User: The target is a Tox-MPTase3 domain-containing protein from an Acidobacteriota bacterium.

Target sequence: MLRYKKLPSEIKPENNFDSDLDEFPWFLIFLEDLNLVRFDSRVWEAFKKWSCLSETEATKVLTYGTLPYINVKGAMQGSKAAHDHGHFKPSKPDDIWIRRDTVVTYERTTDPNVELESGKYLEYLILHELVHWGRHHSGVGDDFEVTKLDPNGFMKDFDSGNLFGEEAYKNFYKPHLK

Starting antibody Fv, numbered sequentially along each chain: VH: QVQLQESGPGLVKPSETLSLTCTVSGGSDDPGILVWGWIRQPPGKGLEWIGSIYLDGITKYNPSLKSRVTISVDTSKNQFSLKMNSMTAADTAVYYCARGEIVYDYDEFRFYYRGLDYWGQGTLVTVSS VL: QSALTQPPSVSGAPGQRVAISCTGSSANINFRSSVHWYQQLPRTAPKLLIYGNKNRPSGVPDRFSGSQSGTSASLVITGLQPEDEADYFCQSTPRLSTWSVFGTGTKVTVL

The two are predicted to dock like this:
Amino acid sequence: MLRYKKLPSEIKPENNFDSDLDEFPWFLIFLEDLNLVRFDSRVWEAFKKWSCLSETEATKVLTYGTLPYINVKGAMQGSKAAHDHGHFKPSKPDDIWIRRDTVVTYERTTDPNVELESGKYLEYLILHELVHWGRHHSGVGDDFEVTKLDPNGFMKDFDSGNLFGEEAYKNFYKPHLK
Amino acid sequence: QVQLQESGPGLVKPSETLSLTCTVSGGSDDPGILVWGWIRQPPGKGLEWIGSIYLDGITKYNPSLKSRVTISVDTSKNQFSLKMNSMTAADTAVYYCARGEIVYDYDEFRFYYRGLDYWGQGTLVTVSS
Amino acid sequence: QSALTQPPSVSGAPGQRVAISCTGSSANINFRSSVHWYQQLPRTAPKLLIYGNKNRPSGVPDRFSGSQSGTSASLVITGLQPEDEADYFCQSTPRLSTWSVFGTGTKVTVL
Repeated sequence: MLRYKKLPSEIKPENNFDSDLDEFPWFLIFLEDLNLVRFDSRVWEAFKKWSCLSETEATKVLTYGTLPYINVKGAMQGSKAAHDHGHFKPSKPDDIWIRRDTVVTYERTTDPNVELESGKYLEYLILHELVHWGRHHSGVGDDFEVTKLDPNGFMKDFDSGNLFGEEAYKNFYKPHLK
Repeated sequence: QVQLQESGPGLVKPSETLSLTCTVSGGSDDPGILVWGWIRQPPGKGLEWIGSIYLDGITKYNPSLKSRVTISVDTSKNQFSLKMNSMTAADTAVYYCARGEIVYDYDEFRFYYRGLDYWGQGTLVTVSS
Repeated sequence: QSALTQPPSVSGAPGQRVAISCTGSSANINFRSSVHWYQQLPRTAPKLLIYGNKNRPSGVPDRFSGSQSGTSASLVITGLQPEDEADYFCQSTPRLSTWSVFGTGTKVTVL
């Protein structure tokens, strides 16, 4: 099941953060609708290309109720973490993380323009992390994820999720990041 | 021009499984994304959405019915079907098949739904011993 | 509350204006959802009348109009005609129509 866990950060400092789907009912509906991107040919073809997933595998991973889990977590400490809105680790291949404030913006807005823009941004973020998941699942690995040496806010030039995003969403603005 | 027609038994015994088929004929040359649905209406009462299916087999179900409903599509026959287990007298209703359309808006970069624009004539299903 | 609330009946004389409300919780009707309206003549299938809150399909007279505000939607019939005597149902869909809820229905009577 493509689901997320309740975030326990207020009580204990642990390595994992989970959130409860009941806290974000509009984000739950968003996740259930996410598979509609298969009908947006620009997004869908870019997603299959960069994730290295077959049509069947790509459709399955976007179906609510399948792996990986989506975890909504609070902002990371430190200035570098302030701009990381999503995360995937090969060492925890069943999980992706989305930053909590990004989800809260979508969930609680009363402005239709903010809803549209933050929804598109969440769509991009989740698919970005699923590109990394898909490459790991397919055994392709990190050929496009060679790390550049600037840890202070520098994004990887060869990040396959970024390359996906540039191909799929080049006409979209990312309002959260500013 | 799209036409939809329901077929199946009009009488089902309690605890048995309802099986209905909707046959789709005609068509549009340039439709959006088509969604095929089942809706029911108890005599003298309102409409209840049962569930929907896309041509690729992805389904959505009314949460209150999900545990006993299966919708499937057979594209080679231009048909989609409803199976509902454990029928009771409360399930007596007119059952409709219908078509909806989802369209992508290239100016707003989002999908929107155009409602259920074609309906079958409906078939009465009575649950009685 | 699983259904959208509509008045059981409304009435008007020919030529008059009638309005049908459709009220839901904030979870069922809000700026993220779309409301659709259906006309059901006696012993017939429903017919799509309004989609996406306010849009008329081809062939629907412009005396039918829809709107949505807050947790409510409204169907307005101006210039009421005898043939408008029917049941009217609203339907709300979440943002991308992945889950649908119908209203309780309103019988329109032309006096």

Expert: All structures and outcomes here come from comparing computed predictions, not from measurements.

User: Heavy Asp29 in CDR-H1 has no steady target contact. With isoleucine in its place, does the variant or the starting baseline bind more tightly?

Expert: Neither; they are predicted to be equivalent. Nearby contacts rearrange, but isoleucine also makes no steady contact, so this side chain probably matters little.

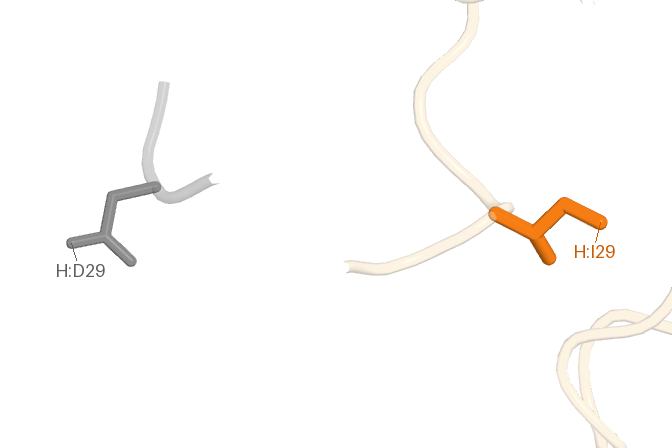
Isoleucine in place of heavy Asp29, with the old side chain gray, the new one orange and no target residue (blue elsewhere) close enough to draw. Dashes in these pictures mark polar contacts in a single prediction; some don't hold up in repeat predictions, and the text doesn't count them.

User: Heavy Arg110 in CDR-H3 forms a salt bridge with target Glu115 and rests on Leu116. Gain, loss or no change from glycine?

Expert: A predicted loss. Those contacts vanish, and neighbors lose their hold on target Phe39, Asp40 and Lys120. Glycine's flexibility may unsettle the loop.

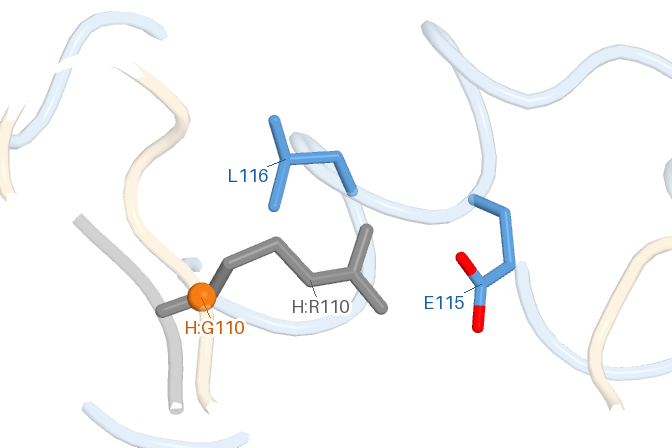
Glycine in place of heavy Arg110, with target Glu115 and Leu116.

User: Light Phe31 in CDR-L1 lies against target Thr109 through Pro112, plus Glu115. In which direction does tyrosine push binding?

Expert: Nowhere; predicted binding stays put. Tyrosine hydrogen-bonds to the target's Thr109 backbone, but contacts with Asp111 and Asp40 disappear, perhaps offsetting that.

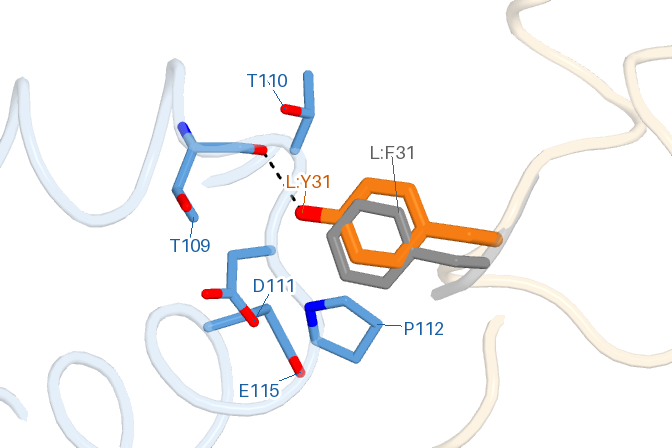
Tyrosine in place of light Phe31, with target Thr109 through Pro112 and Glu115.

User: Light Leu96 in CDR-L3 touches target Asp33 and Leu36. Tighter or looser with asparagine?

Expert: Tighter, as modelled, so this becomes the baseline. Asparagine keeps only Leu36, and some heavy-chain contacts drop away. The contacts don't explain the gain, though a polar residue may be more comfortable near acidic Asp33.

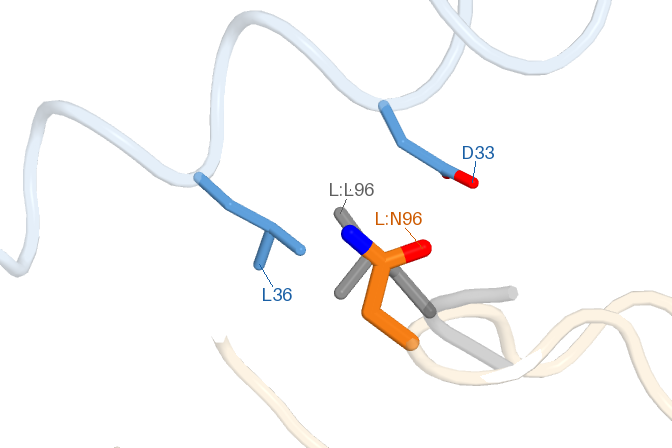
Asparagine in place of light Leu96, with target Asp33 and Leu36.

User: I only have budget for improvements. Light Arg95 forms a salt bridge with target Glu115. Does methionine there qualify?

Expert: It doesn't; predicted binding is flat. Methionine makes no steady contact, suggesting the bridge is dispensable, perhaps because heavy Arg110 also pairs with Glu115.

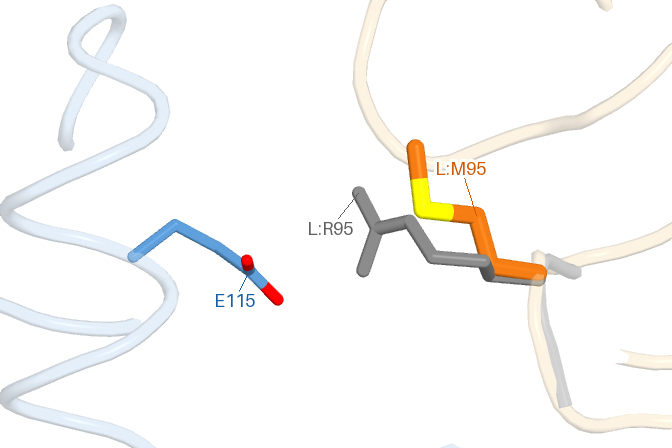
Methionine in place of light Arg95, with target Glu115.

User: Heavy Phe109 touches target Phe172, and its backbone hydrogen-bonds to Lys120. Which binds more tightly, a leucine variant or the baseline?

Expert: They look equivalent in the predictions. Leucine keeps both interactions, so the ring seems unnecessary.

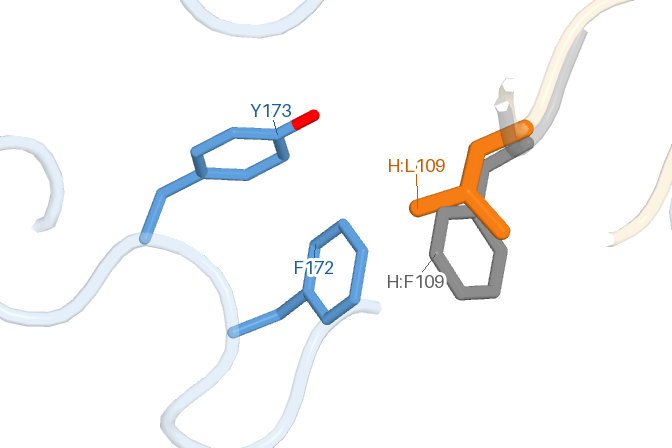
Leucine in place of heavy Phe109, with target Phe172 and Tyr173.

User: Heavy Ile33 in CDR-H1 sits against target Phe39. Gain, loss or no change from leucine?

Expert: A computed loss. Leucine still meets Phe39, while heavy Ile58 slips off target Thr59. The cause is unclear, but isoleucine's branching near the backbone may fit better.

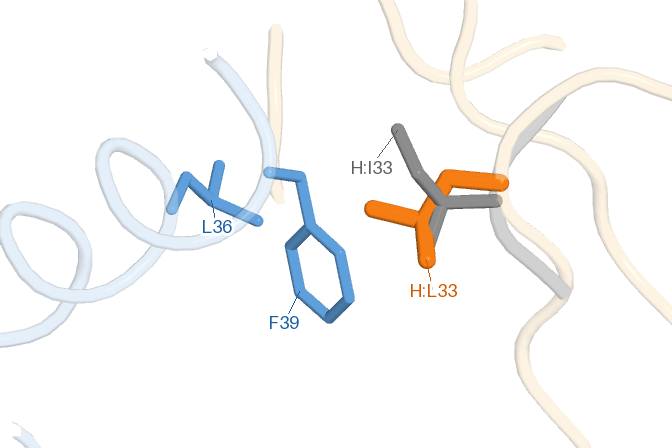
Leucine in place of heavy Ile33, with target Leu36 and Phe39.

User: Heavy Ile58 in CDR-H2 leans on target Arg38 and Thr59. Which way does tyrosine push binding?

Expert: Downward, in the prediction. Tyrosine leaves both and hydrogen-bonds to target Asn35 and the Glu32 backbone. Those bonds apparently cannot make up for the lost packing.

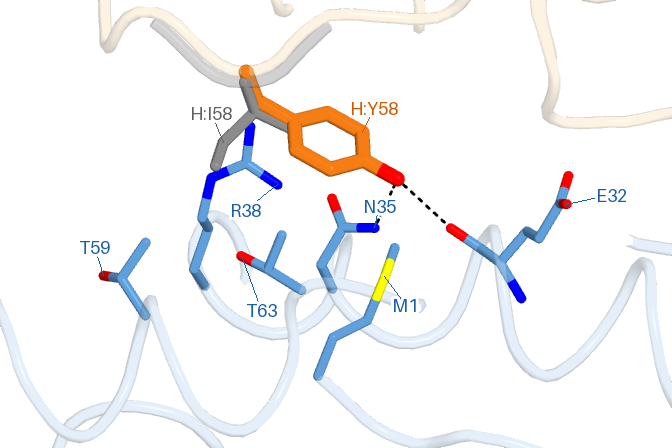
Tyrosine in place of heavy Ile58, with target Glu32, Asn35, Arg38 and Thr59.

User: Light Ala27 in CDR-L1 only grazes target Trp26. Tighter or looser with isoleucine?

Expert: Neither, as modelled. Isoleucine also just brushes Trp26, so its extra bulk seems to go unused.

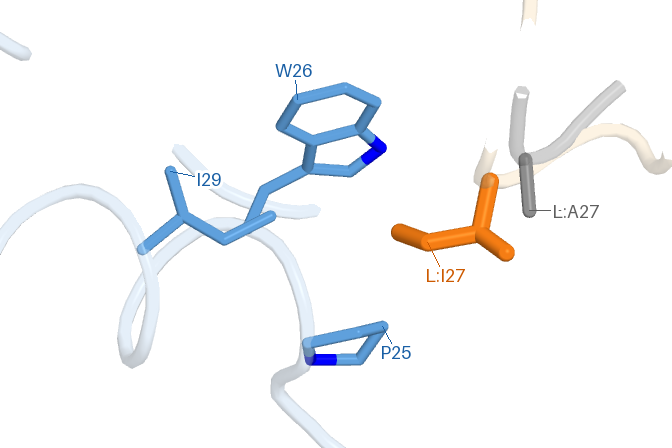
Isoleucine in place of light Ala27, with target Pro25, Trp26 and Ile29.

User: Heavy Phe111 in CDR-H3 covers target Leu36 and Phe39. Does leucine there earn a place in my budget?

Expert: It doesn't; predicted binding goes down. Leucine keeps Leu36 but loses Phe39, and heavy Tyr104 regaining target Asp40 does not compensate. The ring is probably needed to span this hydrophobic patch.

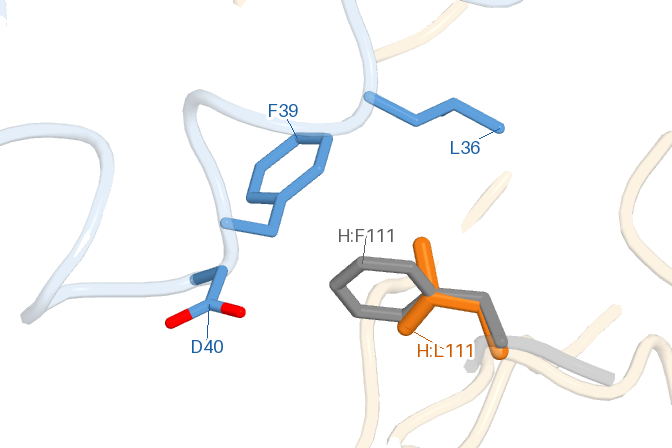
Leucine in place of heavy Phe111, with target Leu36, Phe39 and Asp40.

User: Back to heavy Phe109, which meets target Phe172 and Lys120. Which binds more tightly, a glycine variant or the baseline?

Expert: Neither is predicted to lead. The Phe172 contact goes, while the backbone bond to Lys120, which needs no side chain, stays. The ring appears to contribute little.

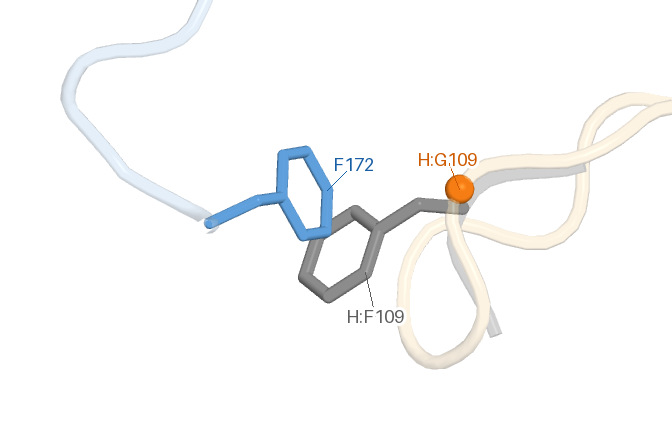
Glycine in place of heavy Phe109, with target Phe172.

User: Light Phe31 currently touches target Thr110, Pro112 and Glu115. Gain, loss or no change from valine?

Expert: A predicted gain, making this the baseline. Valine keeps those contacts and adds Thr109. Light Ala27 gains a backbone hydrogen bond to target Trp26, light Arg32 packs against Tyr106, and heavy Phe111 reaches Asp40. A side chain smaller than phenylalanine or tyrosine may let CDR-L1 settle closer.

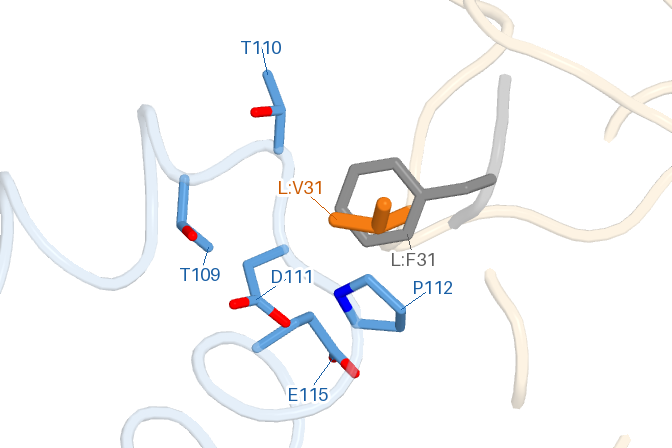
Valine in place of light Phe31, with target Thr109 through Pro112 and Glu115.

User: Light Arg32 touches target Trp26, Tyr106, Glu107 and Glu115, and hydrogen-bonds to the backbone of Tyr106, Glu107 and Thr109. Which way does lysine move binding?

Expert: Predicted binding stays put. Lysine loses the Thr109 bond but keeps its other contacts. Either long, positive side chain seems to suit the backbone carbonyls at this helix end.

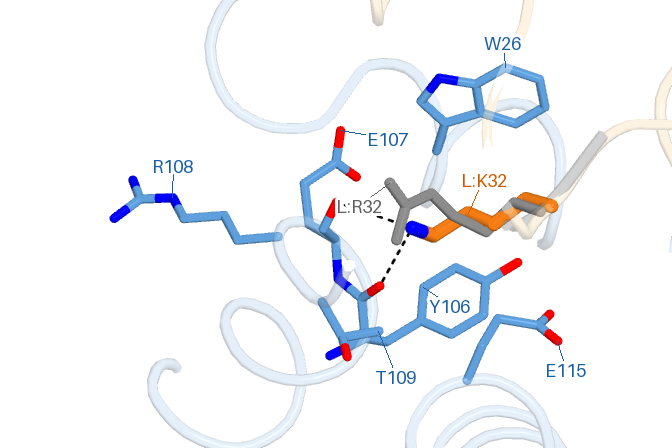
Lysine in place of light Arg32, with target Trp26, Tyr106 through Thr109 and Glu115.

User: Light Pro94 in CDR-L3 rests against target Trp26 and Ile29. Tighter or looser with glutamine?

Expert: Looser, as computed. Glutamine touches both, but light Ser97 loses its packing against target Asp33. Proline's rigid, nonpolar ring may both shape the loop and suit this hydrophobic surface.

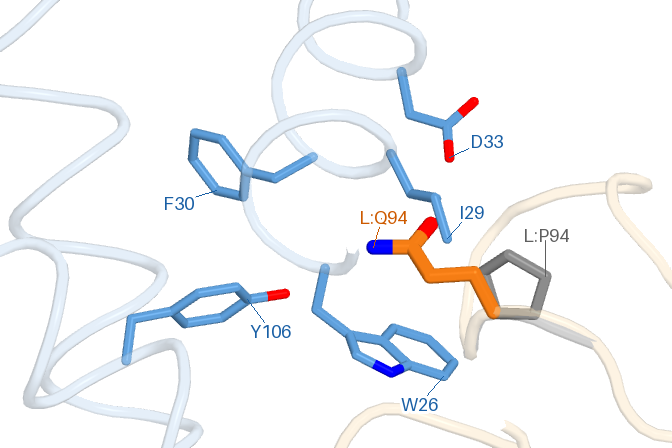
Glutamine in place of light Pro94, with target Trp26, Ile29 and Asp33.

User: Light Ser33 also contacts target Trp26. Does leucine there qualify for my budget?

Expert: No; predicted binding falls. Leucine touches Trp26, but light Ala27 and Pro94 lose their interactions with it, and light Trp99 leaves target Ile29. The added bulk probably crowds the site.

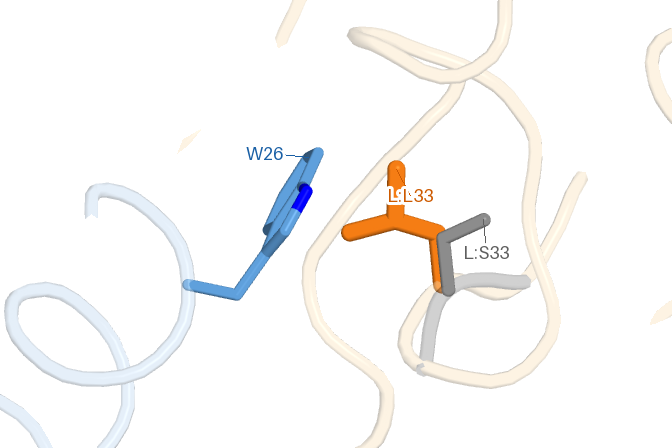
Leucine in place of light Ser33, with target Trp26.

User: Heavy Arg110 still pairs with target Glu115 and touches Leu116. Which binds more tightly, an asparagine variant or the baseline?

Expert: They are predicted to be equivalent. Asparagine gives up the salt bridge and only skims target Leu116 and Lys120. Glycine's earlier cost may therefore reflect loop flexibility more than lost charge, although the baselines differ.

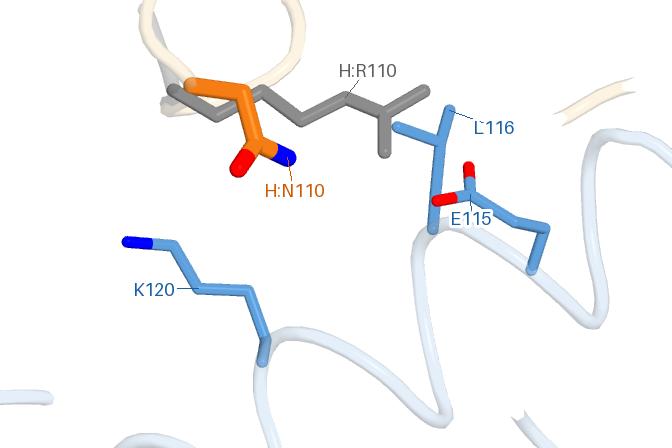
Asparagine in place of heavy Arg110, with target Glu115, Leu116 and Lys120.

User: In this baseline, heavy Phe109 still touches target Phe172 and bonds to Lys120. Gain, loss or no change from glycine now?

Expert: No predicted change. This time the backbone bond goes too, leaving faint contact with Lys120, while heavy Tyr104 hydrogen-bonds to target Asp40. Neither original interaction looks essential.

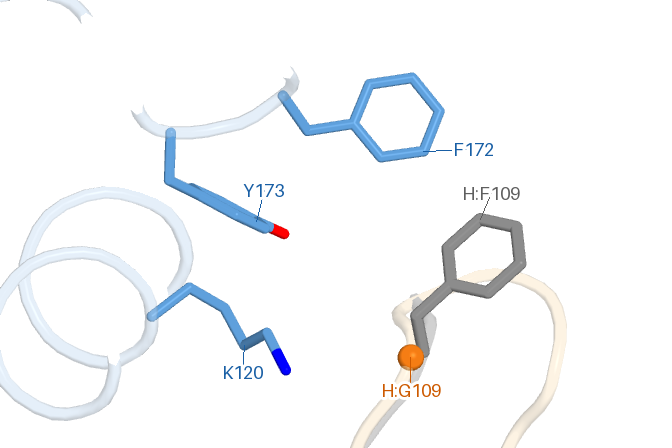
Glycine in place of heavy Phe109, with target Lys120, Phe172 and Tyr173.

User: Which design comes out best, and what does this target want?

Expert: The best has asparagine in place of light Leu96 and valine in place of light Phe31. It is predicted to bind far better than the start, with a confidently modelled interface.

Its sequence: VH: QVQLQESGPGLVKPSETLSLTCTVSGGSDDPGILVWGWIRQPPGKGLEWIGSIYLDGITKYNPSLKSRVTISVDTSKNQFSLKMNSMTAADTAVYYCARGEIVYDYDEFRFYYRGLDYWGQGTLVTVSS VL: QSALTQPPSVSGAPGQRVAISCTGSSANINVRSSVHWYQQLPRTAPKLLIYGNKNRPSGVPDRFSGSQSGTSASLVITGLQPEDEADYFCQSTPRNSTWSVFGTGTKVTVL

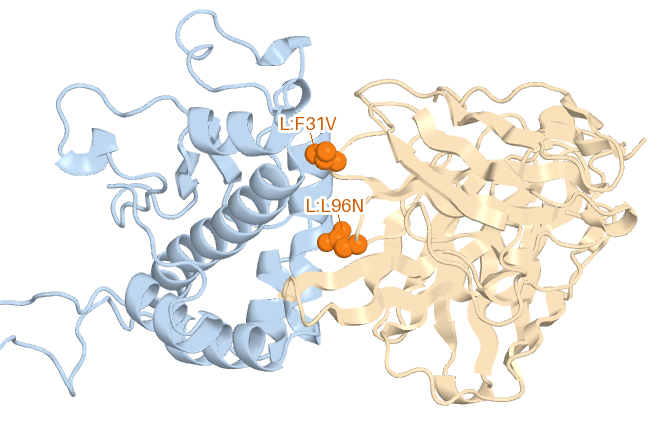
The final complex, with the target pale blue, the binder pale orange and the replaced side chains as orange spheres.

The predictions favor close-fitting cover of the target's hydrophobic helical surfaces. Around target Leu36, Arg38 and Phe39, that means phenylalanine at heavy 111 and isoleucine at heavy 33 and 58. Around target Trp26 and Ile29, it means proline at light 94 and small serine at light 33.

They also favor compact valine at light 31 against target Thr109 to Pro112, polar asparagine at light 96 near target Asp33, and arginine or lysine at light 32 facing the target backbone at Tyr106 and Glu107. Heavy 29, heavy 109 and light 27 look tolerant, and either salt bridge to target Glu115 seems individually expendable.

The replacements to avoid, by these predictions, are glycine at heavy 110, leucine at heavy 33 or 111, glutamine at light 94, and added bulk at heavy 58 or light 33.